A nanobody against an AMP-binding protein from Bacillota

The target is an AMP-binding protein from Bacillota, or possibly one domain of it, and the site poses a mixed chemical problem. A strand carrying Ser99, Phe100 and Ile101 lies near a greasy helical patch of Ile88, Leu89 and Leu92, while lysines at 40, 47, 82, 96 and 98 surround them with positive charge. A binder has to bury the oily surface and also satisfy the polar and charged groups around it. Everything below, structures and effects alike, is computed by a structural model: plausible, but not tested by experiment.

Target sequence: MVDIFEEQVRKNPNNIAVIYEKERLTYRELNEKANILAQKLRGMGIKPDDFVAIAAQKSLEMVIGILGVIKAGGAYVPIDPKYPQERILYILSDCKPKSFINI

The binder is a nanobody, numbered here straight along its chain. Its first loop sets Leu31 against the helix and Met33 against the strand. The second loop adds Leu52, Phe55, Thr57 and His59, and the third runs from Glu99 at the strand to Tyr105 beside the target's Gln57 and Pro81. This is the first parent sequence.

Starting nanobody sequence: QVQLVESGGGLVQAGGSLRLSCAASGFTSSLAMYHWYRQAPGKEREWVAAILVAFGTTHYADSVKGRFTISRDNAKNTVYLQMNSLKPEDTAVYYCNVEILVSRYEVKDYWGQGTQVTVSS

Modelled complex:
């Protein structure tokens, strides 16, 4: 998936990659934001089986977060903002994430 | 106001051990994850270990796995880093960091001032 995305960035950097409500990002903009997050996560030595918990609304921020984690080679776990604390704790006990992030 | 204070650093010979402490104040949350980072002069900061408060789940960088142990004393709100079999390459300022989920949408992180560890050969 990330290889296909990066190919689009090379071919069509100024095309709109994502639209959510009234906000939009081009392939270049999305790639730049995702790379910043990916660099932070690589500094932690994230590996294919490492989970990173993403605390973000359904939005462009969630897309940036997912791409950043995948670019770093890890796995993402979305934290649904509507979950009560007990549910969040259950998810954390199950997935055992290496870091919390929000965008 | 959240504060993290590291202690326990010092000078030790290679093969020796040190125990670092990170005393936290100004918050209490099970939705917190502590990290240890280190930075040698002129180098980028390097992640070392993590512990999730809620369950005591731990993670380690490959360079320290098997030698370092992160732990937490819930009663003291203090995180420890037990460093065994120390090498000169472990020489650095060690920083404590905490990531706190303060609302369902927000993660805040805080840093301590650091404690120096020097490992001589």
């Amino acid at each position: 998936m990330v290889d296909i995305f990066e190919e689009q960035v090379r071919k069509n950097p100024n095309n709109i990659a994502v639209i959510y409500e009234k906000e939009r990002l081009t392939y270049r903009e999305l790639n730049e934001k995702a790379n910043i997050l990916a660099q932070k996560l690589r500094g932690m030595g994230i590996k294919p089986d490492d989970f990173v918990a993403i605390a973000a609304q359904k939005s462009l921020e969630m897309v940036i977060g997912i791409l950043g984690v995948i670019k770093a080679g890890g796995a993402y776990v979305p934290i649904d903002p509507k979950y009560p604390q007990e549910r969040i704790l259950y998810i954390l006990s199950d997935c055992k994430p290496k870091s919390f992030i929000n965008i | 106001q959240v504060q993290l204070v590291e202690s326990g650093g010092g000078l030790v010979q290679a093969g020796g051990s040190l125990r670092l402490s990170c005393a936290a104040s100004g918050f209490t949350s099970s939705l917190a994850m502590y990290h240890w980072y280190r930075q040698a002069p002129g180098k980028e900061r390097e992640w070392v270990a993590a512990i999730l408060v809620a369950f005591g789940t731990t993670h380690y960088a490959d360079s320290v796995k098997g030698r370092f142990t992160i732990s937490r004393d819930n009663a003291k709100n203090t995180v420890y880093l037990q460093m065994n079999s120390l090498k000169p390459e472990d020489t650095a300022v060690y920083y404590c960091n905490v990531e706190i989920l303060v609302s369902r949408y927000e993660v805040k992180d805080y840093w301590g001032q650091g404690t120096q560890v020097t490992v001589s050969s």

The first round makes two changes, Ala32 to Met in the first loop and Glu99 to Lys in the third. Ala32 only grazes the target's Phe100, whereas Glu99 hydrogen-bonds to Ser99 and to the backbone of Phe100. Predicted binding is down sharply against the parent sequence, which stays in place. The model finds no reliable placement for either new side chain. Putting a positive charge among the target's lysines is a likely problem, though Met32 may share the blame.

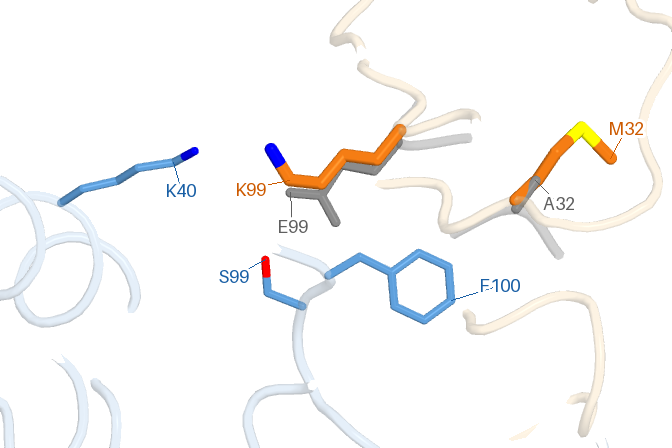
Close-up of Ala32 to Met and Glu99 to Lys, laid onto the earlier design's pose, with the old side chains gray, the new ones orange and the target's Lys40, Ser99 and Phe100 blue. Throughout, dashed lines are the polar contacts of just the one model drawn; the text follows the consensus of the predictions, so the two can differ.

Next comes Met33 to Ile, in the first loop. Met33 lies against the target's Pro97, Lys98, Ser99 and Phe100. The change seems to help binding, by the model's estimate, and Ile33 enters the parent sequence. Ile33 keeps Pro97, Ser99 and Phe100 but gives up Lys98, and His59 loses a hydrogen bond to the backbone of Pro97. The contact list therefore doesn't explain the gain; a more compact oily side chain may simply suit this spot better.

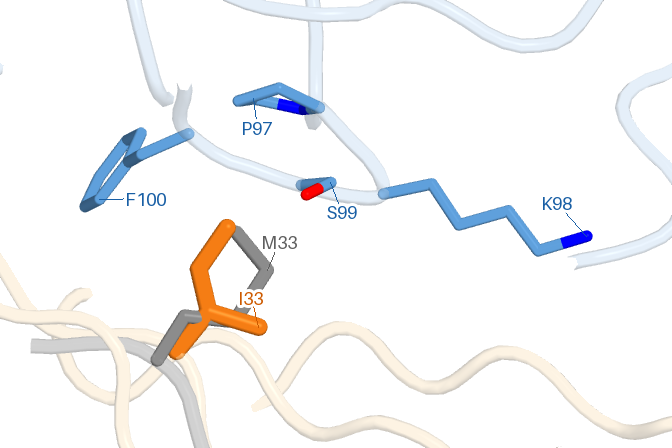
Close-up of Met33 to Ile, with the target's Pro97, Lys98, Ser99 and Phe100.

The following round pairs Ile33 to Leu with Arg104 to Ser. Ile33 has the contacts just described, and Arg104, in the third loop, brushes the target's Pro81 and Lys82. Introducing the pair is predicted to leave binding about where it was, and the parent sequence is kept. Leu33 touches Lys98, Ser99 and Phe100, while Ser104 has no lasting contact. His59 regains its bond to the backbone of Pro97, but Leu31 and Leu52 each lose a helix contact. Leu and Ile are both aliphatic and equal in size, which may be why little changes.

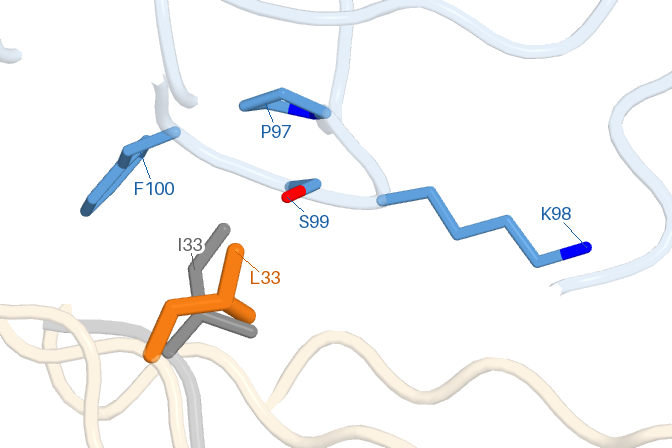
Close-up of Ile33 to Leu, with the target's Pro97, Lys98, Ser99 and Phe100.

Two third-loop changes come together now, Glu99 to Pro and Leu101 to Met. Glu99 holds Ser99 and the Phe100 backbone as before, and Leu101 rests on Phe100. Predicted binding falls a long way below the parent sequence, which is unchanged. Neither new residue can be placed with confidence. Proline's side chain cannot make the hydrogen bonds that Glu99 makes, a probable cost, but the contribution of Met101 cannot be separated.

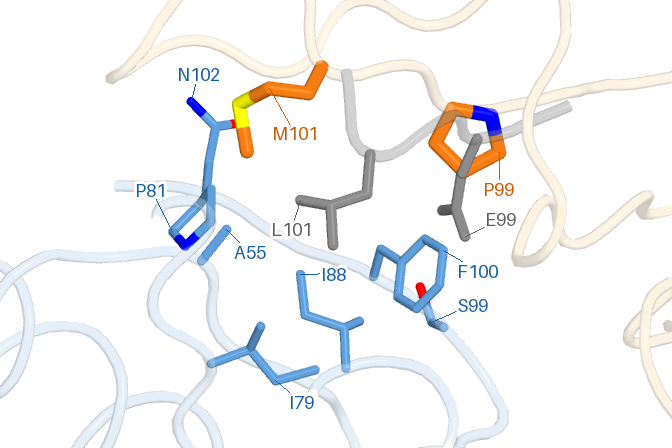
Close-up of Glu99 to Pro and Leu101 to Met, laid onto the earlier design's pose, with the target's Ala55, Ile79, Pro81, Ile88, Ser99, Phe100 and Asn102.

Glu106 to Asp is a smaller step in the same loop. Glu106 makes only glancing contact with the target's Asn102. The change seems not to matter for predicted binding, and the parent sequence stands. Asp106 does form a hydrogen bond to Asn102, yet no benefit shows; the contacts do not say why.

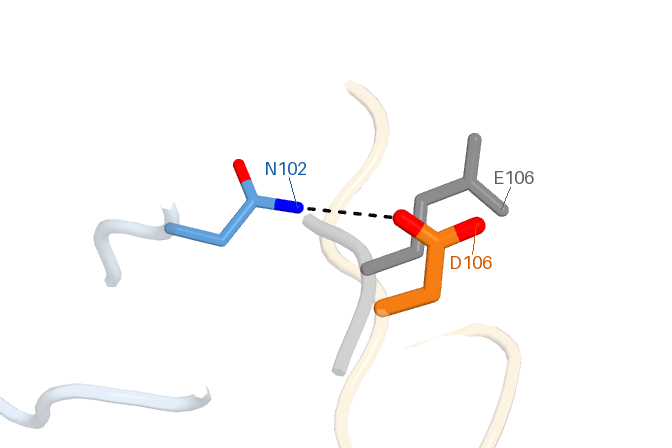
Close-up of Glu106 to Asp, with the target's Asn102.

Leu31 to Val trims a first-loop side chain that packs against the target's Gln85, Ile88 and Leu89. The model expects this to lower binding, and the parent sequence keeps Leu31. Val31 still meets Gln85 and Leu89 and picks up Phe100, but loses Ile88. Leu52, Leu101 and Tyr105 each lose a contact too. The shorter side chain probably fills the oily helical patch less well.

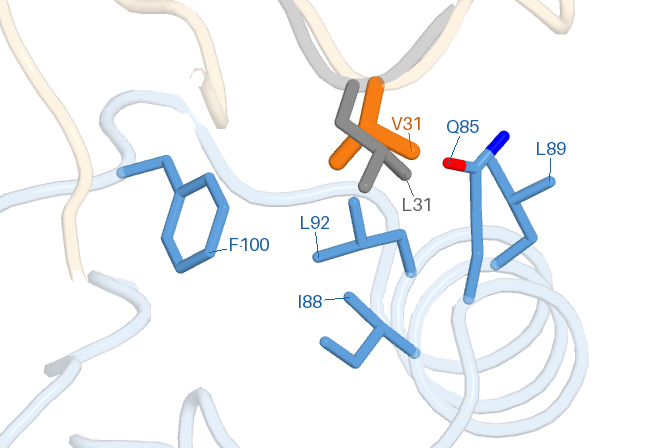
Close-up of Leu31 to Val, with the target's Gln85, Ile88, Leu89, Leu92 and Phe100.

In Tyr105 to Asp, an aromatic ring that lies on the target's Gln57 and Pro81 is exchanged for a small acid. Predicted binding is flat against the parent sequence, which is retained. Asp105 still touches both residues and adds a hydrogen bond to Gln57, but it also sits near the target's Asp80. Repulsion between the two negative charges may cancel what the new bond offers.

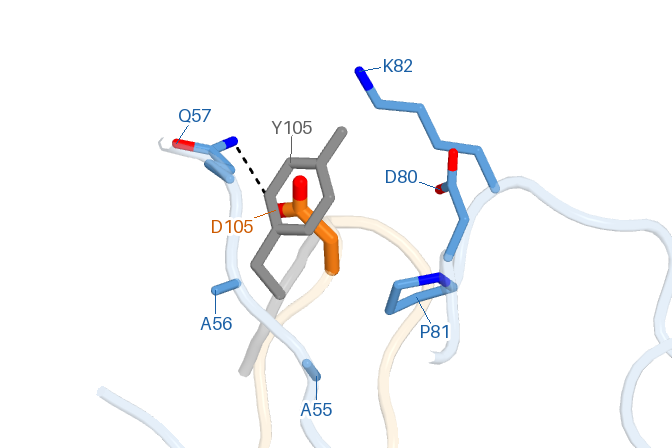
Close-up of Tyr105 to Asp, with the target's Ala55, Ala56, Gln57, Asp80, Pro81 and Lys82.

Arg104 to Leu returns to a residue that skims the target's Pro81 and Lys82. The change seems to hurt binding badly in the model, so Arg104 remains in the parent sequence. Leu104 has no dependable pose. Since Ser104 was tolerated alongside Leu33, losing the arginine's charge is not a sufficient explanation; an oily side chain beside Lys82 may be the poorer match.

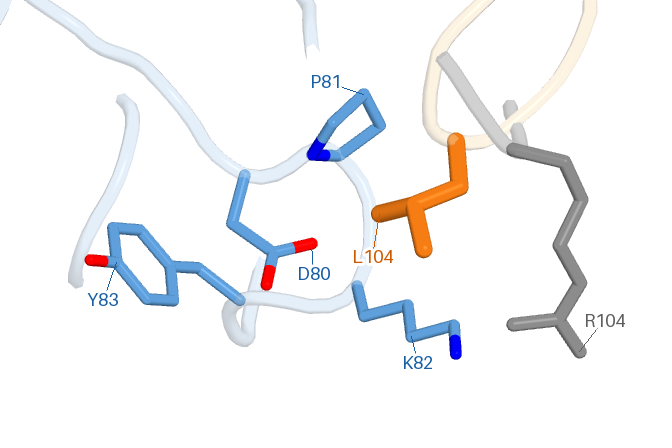
Close-up of Arg104 to Leu, laid onto the earlier design's pose, with the target's Asp80, Pro81, Lys82 and Tyr83.

Ala32 to Phe is joined by Val107 to Ser. Ala32 barely reaches Phe100, while Val107, late in the third loop, packs along the target's Phe100, Ile101 and Asn102. Introducing both is expected to lower binding greatly, and the parent sequence carries on unaltered. The model settles on no clear position for either. Ser107 would offer less oily surface to the strand, but bulky Phe32 could equally be responsible.

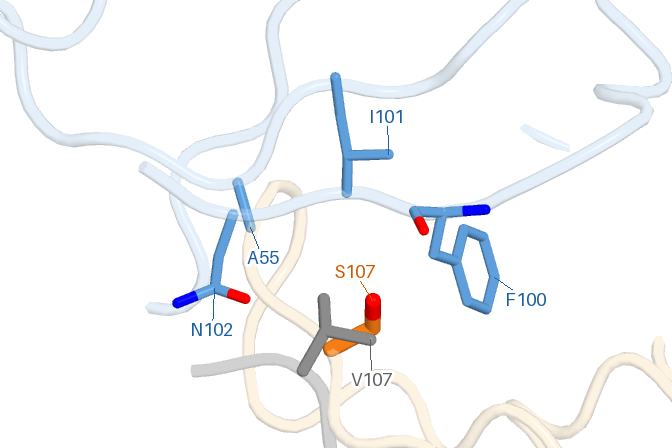
Close-up of Val107 to Ser, laid onto the earlier design's pose, with the target's Ala55, Phe100, Ile101 and Asn102.

Another pair is Tyr105 to Val and Asp109 to Glu. Tyr105 covers Gln57 and Pro81, and Asp109, near the end of the third loop, has no steady partner. Predicted binding is up against the parent sequence, which now takes both changes. Val105 packs on Ala56, Gln57 and Pro81, and Glu109 forms a salt bridge with the target's Lys40. The longer acid plausibly reaches a lysine that Asp109 did not, but the pair was never split, so the gain belongs to both.

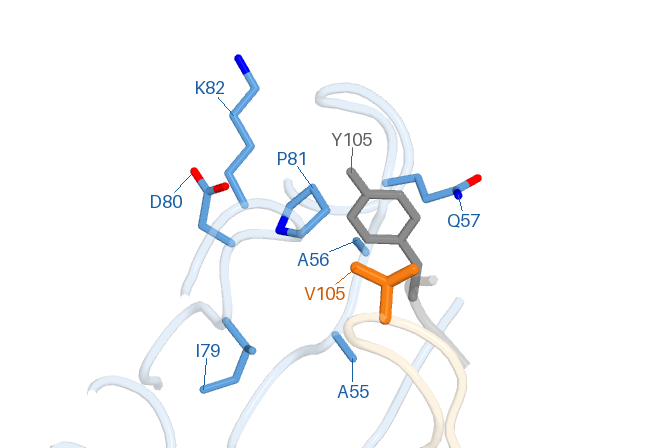
Close-up of Tyr105 to Val, with the target's Ala55, Ala56, Gln57, Ile79, Asp80, Pro81 and Lys82.

Leu31 to Asn and Leu101 to Asn put two polar side chains where leucines meet the target, Leu31 on Gln85, Ile88 and Leu89, and Leu101 on Phe100. Together they seem to hurt predicted binding severely, and the parent sequence keeps both leucines. Neither asparagine gets a trustworthy pose. Polar amides are a poor substitute for oily side chains here, though the round cannot say which loss weighs more.

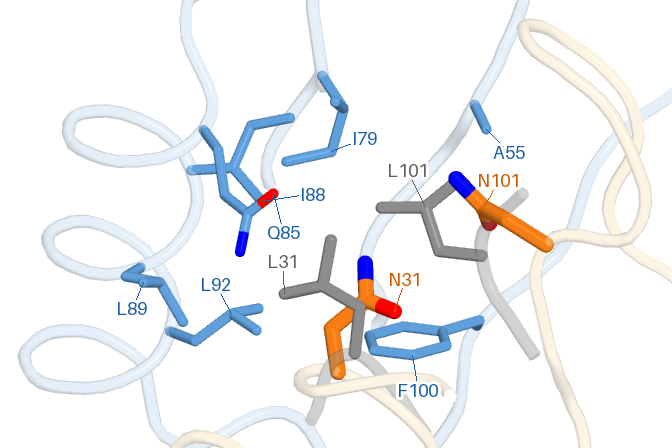
Close-up of Leu31 to Asn and Leu101 to Asn, laid onto the earlier design's pose, with the target's Ala55, Ile79, Gln85, Ile88, Leu89, Leu92 and Phe100.

His35 to Val changes a first-loop residue with only light contact to the target's Met44, Lys98 and Ser99. The model puts binding far lower, and His35 stays in the parent sequence. No confident placement emerges for Val35. Such slight contacts do not account for so large a drop; losing a polar ring may matter, but that is a guess.

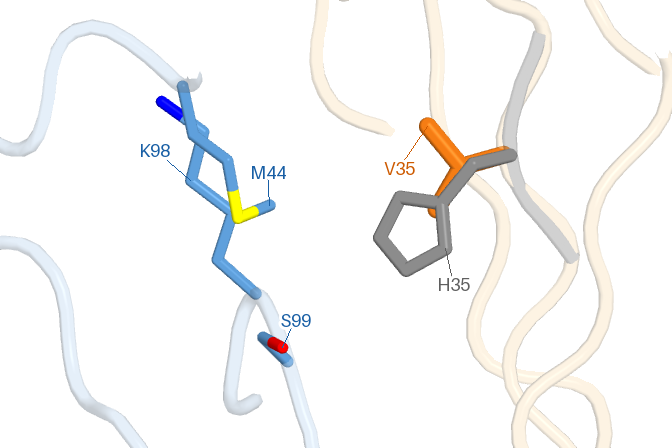
Close-up of His35 to Val, laid onto the earlier design's pose, with the target's Met44, Lys98 and Ser99.

Ile33 to Phe tests an aromatic ring where Ile33 meets Pro97, Ser99 and Phe100. Introducing it is predicted to lower binding by a wide margin, and the parent sequence holds on to Ile33. Phe33 keeps all three contacts and adds Lys98, and His59 regains its bond to the Pro97 backbone. Glu99 and Val105 each lose a contact. More contacts at position 33 do not mean a better fit, and the ring may be too bulky.

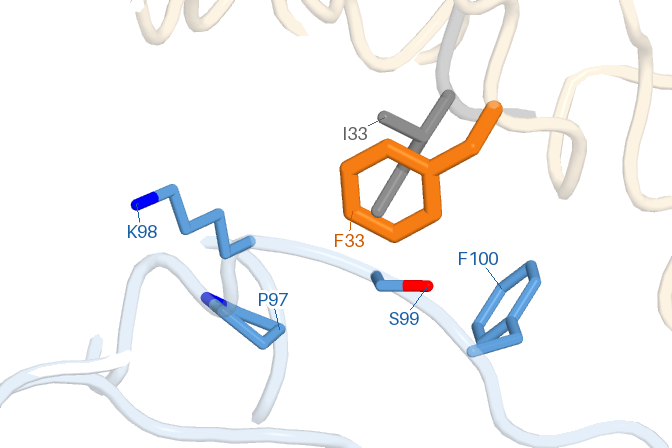
Close-up of Ile33 to Phe, with the target's Pro97, Lys98, Ser99 and Phe100.

Ala50 to Gln and Val107 to Gln arrive together. Ala50, in the second loop, just grazes Lys98; Val107 packs on Phe100, Ile101 and Asn102, and its backbone hydrogen-bonds to Asn102. Predicted binding is far down on the parent sequence, which does not change. Both glutamines lack a convincing pose. A polar side chain at 107 suits the oily strand less well, but the larger residue at 50 may also contribute.

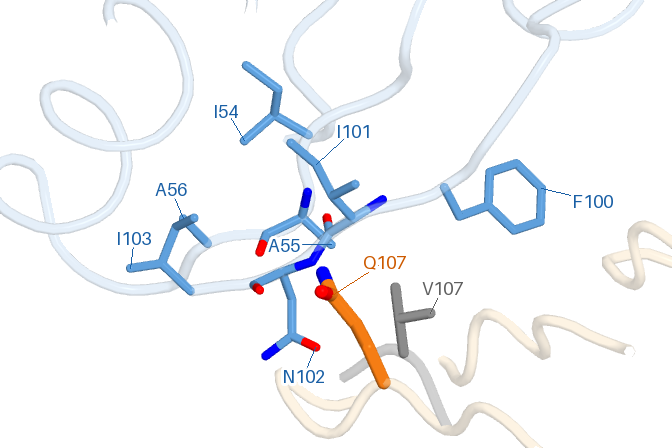
Close-up of Val107 to Gln, laid onto the earlier design's pose, with the target's Ile54, Ala55, Ala56, Phe100, Ile101, Asn102 and Ile103.

Phe55 to Gly removes a second-loop side chain that packs on the target's Leu89, Leu92 and Ser93. The change seems not to matter for predicted binding, and Phe55 stays in the parent sequence. Gly55 has no steady contact, while Leu52 gains one with Lys96. The ring's contacts look dispensable, perhaps because other oily side chains still cover the helix.

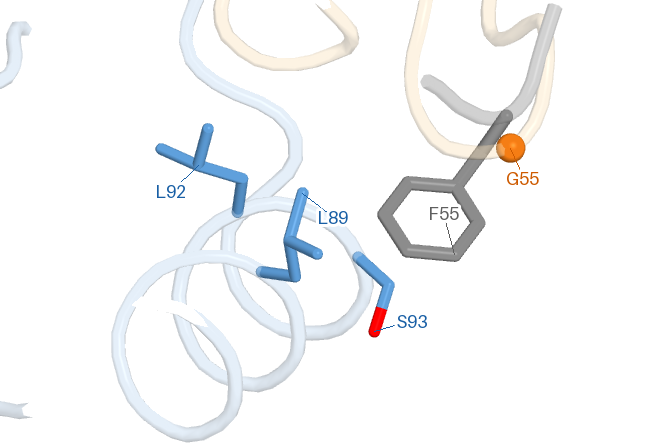
Close-up of Phe55 to Gly, with the target's Leu89, Leu92 and Ser93.

Glu106 to Gly takes away a third-loop side chain that only skirts Ala55 and Asn102. Introducing glycine is predicted to raise binding, and it joins the parent sequence. Gly106 itself hardly meets the target, but Leu101 now packs on Ala55 and Ile79. Leu52 trades Leu92 for Lys96, and Val105 loses Ala56 and Gln57. With so small a residue at 106, the loop may settle so that Leu101 is better buried.

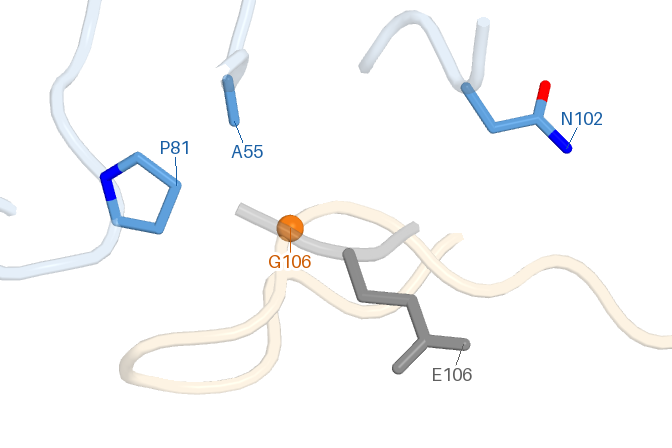
Close-up of Glu106 to Gly, with the target's Ala55, Pro81 and Asn102.

The best design overall therefore carries four changes from the start: Met33 to Ile, Tyr105 to Val, Glu106 to Gly and Asp109 to Glu. Its predicted improvement over the starting nanobody is large.

Final nanobody sequence: QVQLVESGGGLVQAGGSLRLSCAASGFTSSLAIYHWYRQAPGKEREWVAAILVAFGTTHYADSVKGRFTISRDNAKNTVYLQMNSLKPEDTAVYYCNVEILVSRVGVKEYWGQGTQVTVSS

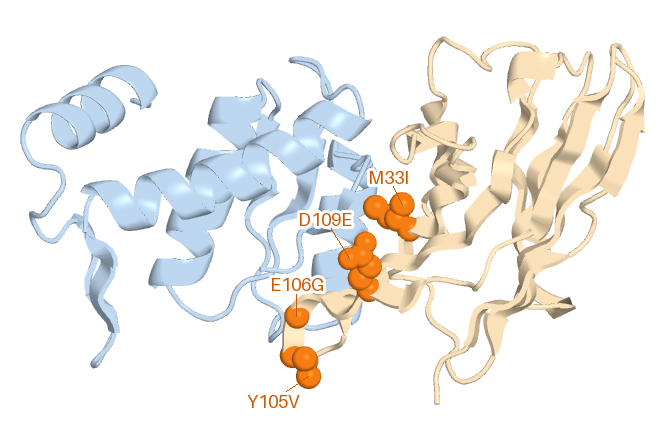
The whole final complex, with the target pale blue, the binder pale orange and the side chains that differ from the start shown as orange spheres.

For this target, the predictions favor a binder with an oily core and well-placed charge at its edges. Position 31 wants leucine against Ile88 and Leu89, since even valine costs something. Position 33 wants a mid-sized aliphatic side chain: isoleucine is preferred to methionine, leucine looks equivalent in a paired change, and phenylalanine is strongly disfavored. Glutamate at 99 appears valuable for its bonds to Ser99 and the Phe100 backbone, and leucine at 101 and valine at 107 for covering the strand and its surroundings, but replacements at these three were only tried alongside other changes. Histidine at 35 is best kept, for reasons the contacts leave open.

Around the rim, position 104 does poorly with leucine, position 105 does not need its aromatic ring, and position 106 favors glycine. Glutamate at 109 can pair with Lys40, though its own share of the gain is unknown. Phenylalanine at 55 seems optional. The things to avoid are extra bulk at 33, polar side chains in place of the buried leucines and, more tentatively, positive charge facing the target's lysines. A longer contact list, on its own, is not a reliable guide.